# Mutating a nanobody against a peptidase M15A domain protein

The target is Peptidase M15A C-terminal domain-containing protein.

Target sequence: MAMLTKHFNRSEFACKCGCGFDTVDYLLLLVLEDLRDVFGAIIINSGYRCKLYNRAIGGGMFSQHKKGRAADVVVNVTPAQAIQDYLKEKYPDRFGIGCYDGFTHIDVRNRKARW

Starting nanobody, numbered sequentially along the chain: QVQLVETGGGLVQPGGSLRLSCTASGFTFSDSAMNWVRQAPGKGLEWLSGISRKLSYAYYADSVKGRFTISRDNAKNTLYLQMNSLQPDDTAVYFCAKPDDDDKTRSNGVEGFAYWGQGTQVTVSS

The two are predicted to dock like this:
Amino acid sequence: MAMLTKHFNRSEFACKCGCGFDTVDYLLLLVLEDLRDVFGAIIINSGYRCKLYNRAIGGGMFSQHKKGRAADVVVNVTPAQAIQDYLKEKYPDRFGIGCYDGFTHIDVRNRKARW
Amino acid sequence: QVQLVETGGGLVQPGGSLRLSCTASGFTFSDSAMNWVRQAPGKGLEWLSGISRKLSYAYYADSVKGRFTISRDNAKNTLYLQMNSLQPDDTAVYFCAKPDDDDKTRSNGVEGFAYWGQGTQVTVSS
Repeated sequence: MAMLTKHFNRSEFACKCGCGFDTVDYLLLLVLEDLRDVFGAIIINSGYRCKLYNRAIGGGMFSQHKKGRAADVVVNVTPAQAIQDYLKEKYPDRFGIGCYDGFTHIDVRNRKARW
Repeated sequence: QVQLVETGGGLVQPGGSLRLSCTASGFTFSDSAMNWVRQAPGKGLEWLSGISRKLSYAYYADSVKGRFTISRDNAKNTLYLQMNSLQPDDTAVYFCAKPDDDDKTRSNGVEGFAYWGQGTQVTVSS
């Protein structure tokens, strides 16, 4: 059994290095299910990152991906900015929400961060 | 089978307004995100606007933001595009389109749409 919630299974969050670790925070899953309910299918471009992989791709020392508390997400056709705008409106004083070319970053940190 | 039919195109003068409709059948309309795309003469497909399946959350390409308004009437299975302040560069065939609602296959831009209407011509000219 791999399904963590209605629309997400654990393998979608596995570290891309192939180490087998796939930690994911339940609050993050609730945020992603809300996003999925509004926009449709969510592609997880990046979930958990182990220490070695995070460093290899230039990730920050304190990246929320290293704790399984972040996901880089895509909704087919929907611009990354639209996803960020929705998340900012829904969670105006919480979470890290970033907009990149081609994906949106969401993490469930205890304080507001935008980029 | 999924069917999307656009209507409301036509000839309009610069600065004018037009409302497009897209009537849908063959699926549960209220469960699907819906989109408008256009193709100007000799150009590629340009995504214009989308509206989410729930909460009717609307989003727009920068080229039409502030001038175009997407909306939906789930009781009538109809998607709308209100177009204001039209200019000659808005001349195009306009399509409504939707992705497969559960498909997680990665796709670039408009390549992610599984279903398309036949399109309606909008011409902005003096």

All structures and binding effects described here, however plausible, are predictions rather than measurements.

## S52D

Binder S52, in CDR2, rests against target V38 and F39. In silico, S52D should lower affinity sharply, so the starting design remains the incumbent. No reliable pose emerges. A likely reason is that aspartate must shed water to sit against two nonpolar side chains that offer its charge no partner.

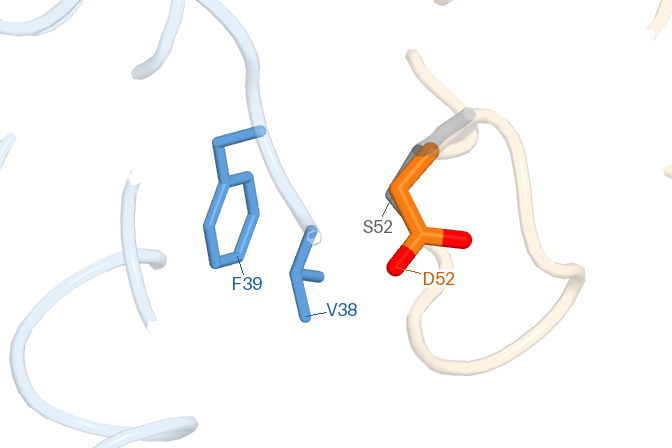
S52D overlaid on the earlier pose near target V38 and F39, with the old side chain gray, the new one orange and target residues blue. Throughout, dashed lines are the polar contacts of just the one model drawn; the text counts only contacts that most of the models share.

## S52D/Y59E

Here S52D is examined together with Y59E. Binder Y59, also in CDR2, touches target F39, T78, P79 and A82 and hydrogen-bonds to T78. Predicted binding is greatly diminished, and the pair is dropped. The variant cannot be placed with confidence. Glutamate probably suits this largely nonpolar patch poorly, but S52D alone is already very damaging.

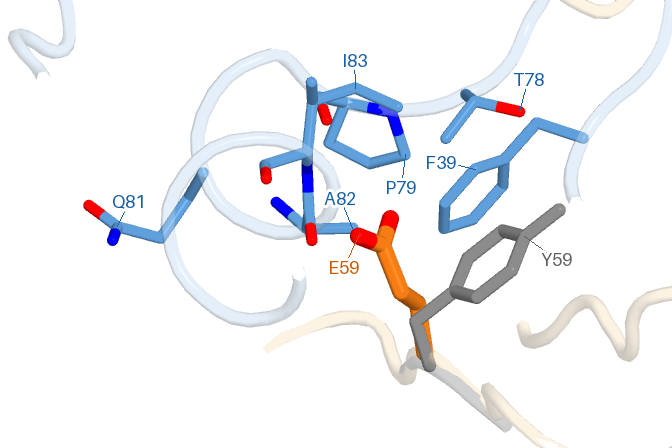
Y59E overlaid on the earlier pose near target F39, T78, P79 and A82.

## R53E/Y57K/T105V

In CDR2, binder R53 lies along target D37, V38 and F39, bonding to the backbone, while binder Y57 contacts target F39 and Y86. The backbone of T105, in CDR3, bonds to target N76. Following R53E/Y57K/T105V, the target is expected to be bound far worse than by the incumbent, which stays. The pose is uncertain and no single mutation can be blamed. Any relief of repulsion between binder R53 and nearby target R36 is apparently outweighed.

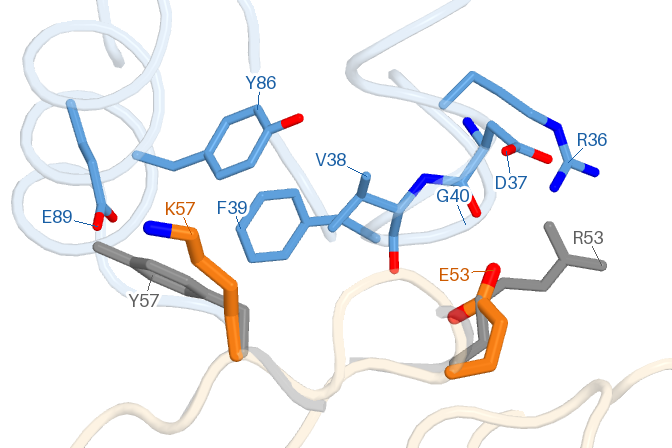
R53E and Y57K overlaid on the earlier pose near target R36, D37, F39 and Y86.

## R106Q

Binder R106, in CDR3, leans on target I43 and hydrogen-bonds to N45. R106Q is predicted to be roughly affinity-neutral and is not adopted. Glutamine loses the hydrogen bond but keeps target I43 and reaches V74, perhaps an even trade.

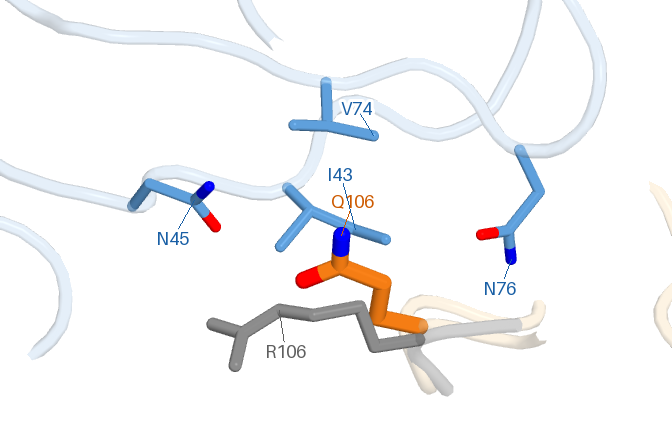
R106Q beside target I43, N45, V74 and N76.

## Y57K

Binder Y57 meets target F39 and Y86 and hydrogen-bonds to the latter's backbone. With Y57K alone, modelled binding appears diminished, and tyrosine stays. Lysine forms a salt bridge with target E89, but the pose shifts, separating binder S52 from target F39 and binder Y59 from target T78. An ion pair seems a poor substitute for aromatic packing here.

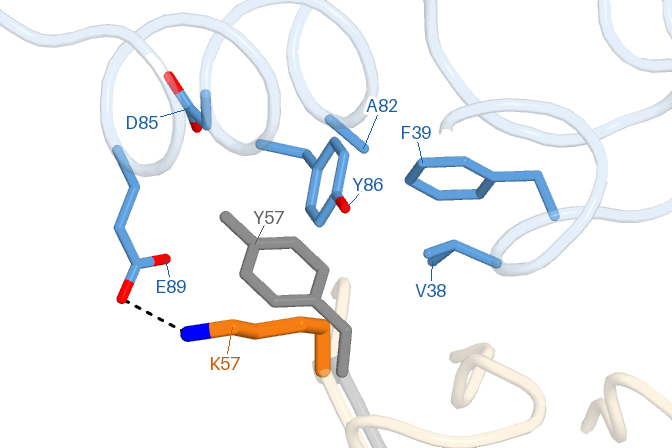
Y57K beside target F39, Y86 and E89.

## Y57D/F113V

This variant replaces two binder rings: Y57, against target F39 and Y86, and F113 of CDR3, against target V77. In silico, Y57D/F113V should lower affinity greatly, and neither mutation is kept. No dependable pose is found. Lost packing may contribute, as may placing aspartate near target D85 and E89.

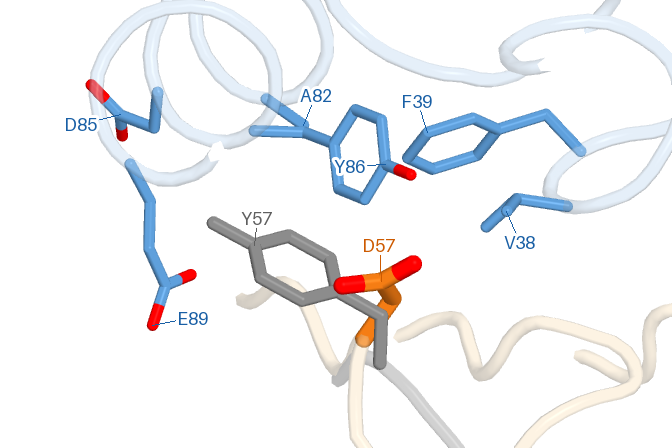
Y57D overlaid on the earlier pose near target F39, D85, Y86 and E89.

## F113V

Here F113V is examined alone, removing the ring that covers target V77. Predicted binding is diminished, and the incumbent stands. Valine only grazes target N76, and the nanobody shifts. New contacts form, including binder N35 with target V77, but binder R53 loses its bonds to the target backbone and binder S52 leaves target F39. Valine may be too short to support the original seating.

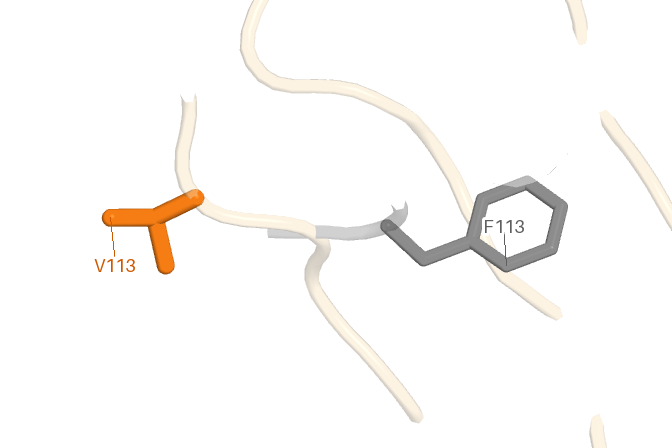
F113V, with the old binder overlaid on the new pose.

## K104M

Binder K104, in CDR3, forms a salt bridge with target E12 and a hydrogen bond to the backbone of target H7. Following K104M, the target should be bound far worse in silico than by the incumbent, so lysine stays. The model gives no trustworthy pose. Methionine is similarly long but lacks the ammonium group, suggesting that the charged tip matters.

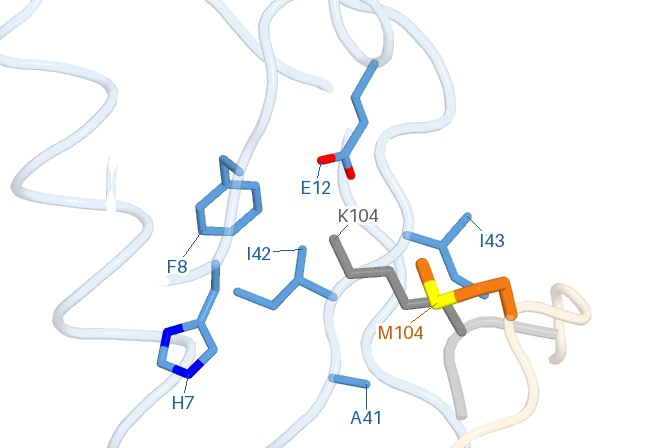
K104M beside target H7, E12 and I43.

## K54N/F113M

Binder K54, in CDR2, forms a salt bridge with target D37, while binder F113 contacts target V77. The prediction for K54N/F113M is affinity-reducing, and the pair is discarded. Asparagine merely brushes target D37 and V38, and binder S52 loses target F39. Methionine still reaches target V77, which makes the lost salt bridge a plausible cause, though neither mutation is tested alone.

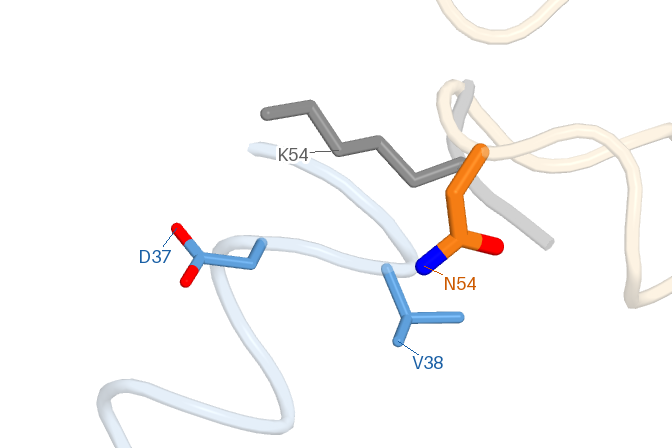
K54N beside target D37 and V38.

## K104D

This mutation reverses the charge of the binder lysine that engages target E12 and H7. In the presence of K104D, computed binding appears diminished, and the incumbent is retained. The pose is unresolved. Repulsion from target E12 is plausible, but does not explain why aspartate fares less badly than neutral methionine. What both variants share is the loss of the ammonium group.

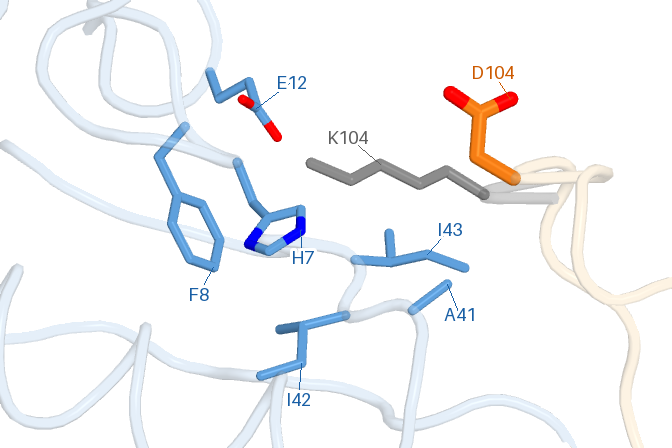
K104D beside target H7, E12 and I43.

## R53G/Y59G

Binder R53 and Y59 together cover target D37 through F39, plus T78, P79 and A82. In silico, R53G/Y59G should lower affinity severely, and it is set aside. No convincing pose results. Two glycines remove much contact surface and may also loosen CDR2, though their separate effects are unknown.

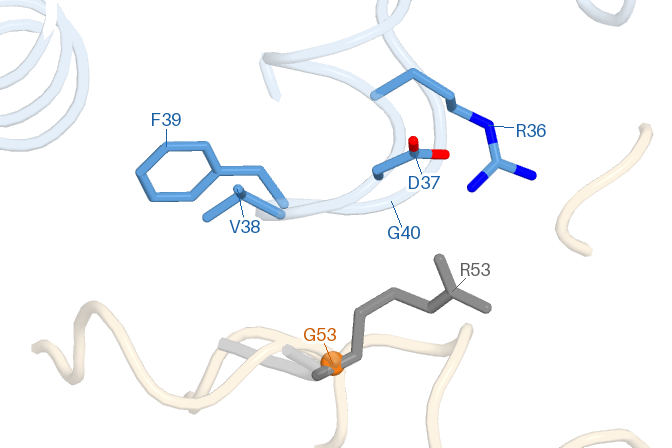
R53G beside target R36, D37, V38 and F39.

## A33N

Here A33N is examined, at a CDR1 position where alanine scarcely reaches target F39. Predicted binding is enhanced, and this variant becomes the incumbent. Asparagine lies against target F39 and hydrogen-bonds to its backbone, while binder K54 gains contact with target V38. The longer side chain probably fills a gap while satisfying a polar backbone group.

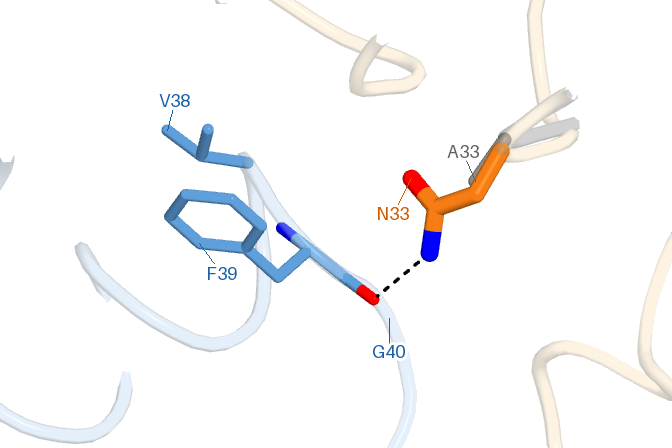
A33N beside target V38, F39 and G40.

## L55D/Y57F

In the new incumbent, binder L55 of CDR2 touches target V38. Binder Y57 contacts target F39, Y86 and E89, hydrogen-bonding to the last two. Following L55D/Y57F, the target is predicted to be bound better than by the incumbent, and both mutations are carried forward with A33N.

Phenylalanine sits against target F39, D85 and Y86, whereas aspartate hardly touches target V38, which binder K54 also leaves. The ring at binder position 57 thus seems to matter more than its hydroxyl. The contacts do not explain the gain, and neither mutation can be credited alone.

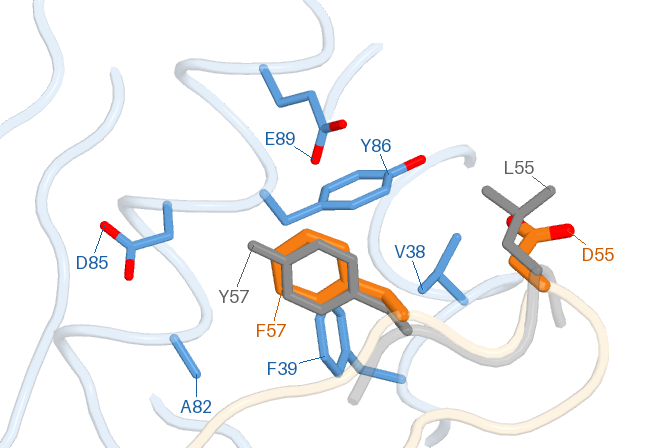
L55D and Y57F beside target V38, F39, D85 and Y86.

## T105V

Binder T105 now only skims target I43 and N76. T105V is computed to be strongly affinity-reducing and is not retained. Valine makes faint contact with target H7, R36 and A41 in a shifted pose. Binder R53 and Y59 lose hydrogen bonds to target D37 and T78, and binder F57 leaves target F39. Exchanging a hydroxyl for a methyl may alter how CDR3 sits, disturbing CDR2's contacts in turn.

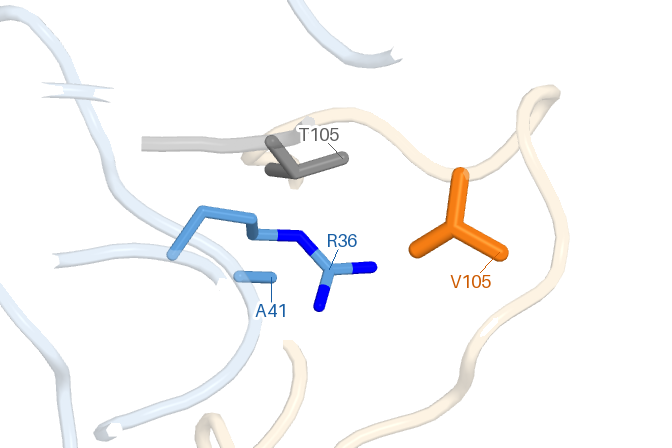
T105V near target R36 and A41, with the old binder overlaid on the new pose.

## A58P/D103K/T105V

Binder A58, in CDR2, has no stable target contact. In CDR3, D103 lightly touches target A41 and N76, as binder T105 does target I43 and N76. In the presence of A58P/D103K/T105V, modelled binding appears enhanced, and all three mutations join the incumbent.

Valine now rests on target N76, while proline has no lasting contact and lysine only grazes target A41. Binder D55 gains a hydrogen bond to target Y86, binder D101 a backbone bond to target A41, and binder D102 recovers a salt bridge to target R36. Binder F57 loses target F39, and binder K104 loses its contact with target A41 and its bond to I42. Because T105V alone is unfavorable, its partners probably change the loop geometry, though their individual roles are unresolved.

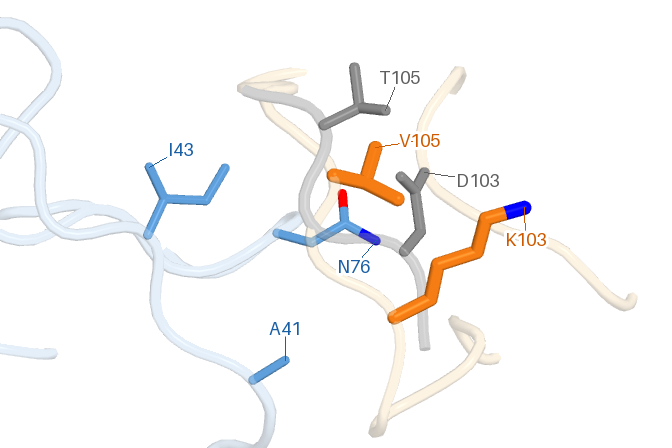
D103K and T105V beside target A41, I43 and N76.

## A33N/L55D/Y57F/A58P/D103K/T105V

The best design overall carries these six mutations. It has a confidently modelled interface and is predicted to bind far better than the starting nanobody.

Final sequence: QVQLVETGGGLVQPGGSLRLSCTASGFTFSDSNMNWVRQAPGKGLEWLSGISRKDSFPYYADSVKGRFTISRDNAKNTLYLQMNSLQPDDTAVYFCAKPDDDKKVRSNGVEGFAYWGQGTQVTVSS

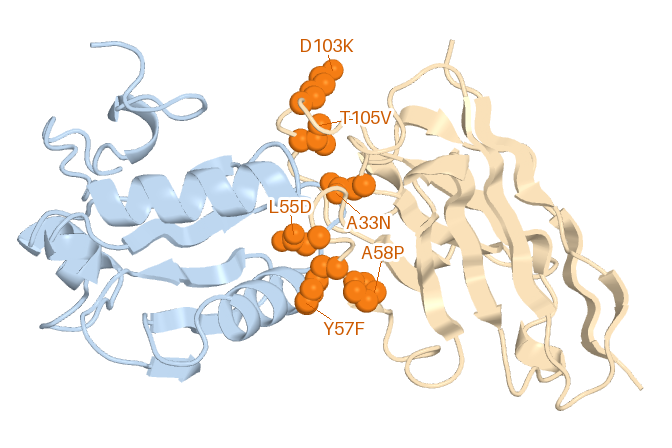
The final complex, with the target pale blue, the binder pale orange and the mutated side chains as orange spheres.

## What the target wants from a binder

The predictions favor a close fit around target V38 and F39, with asparagine at binder position 33, a small neutral serine at 52, and R53 bonding to the target backbone. They favor aromatic rings at binder position 57, against target Y86, and at 113, against target V77. Binder Y59, on target T78, P79 and A82, and binder K54, near target D37, also look worth keeping, although both are changed only in combination.

In CDR3, the predictions favor lysine at 104 opposite target E12, and the best design also pairs binder D102 with target R36. Binder position 106 accepts arginine or glutamine against target I43.

The binder changes they disfavor are aspartate at 52, a charged residue at 57, valine at 113 and loss of the lysine at 104. Valine at 105 depends on context, and is favored here only together with A58P and D103K.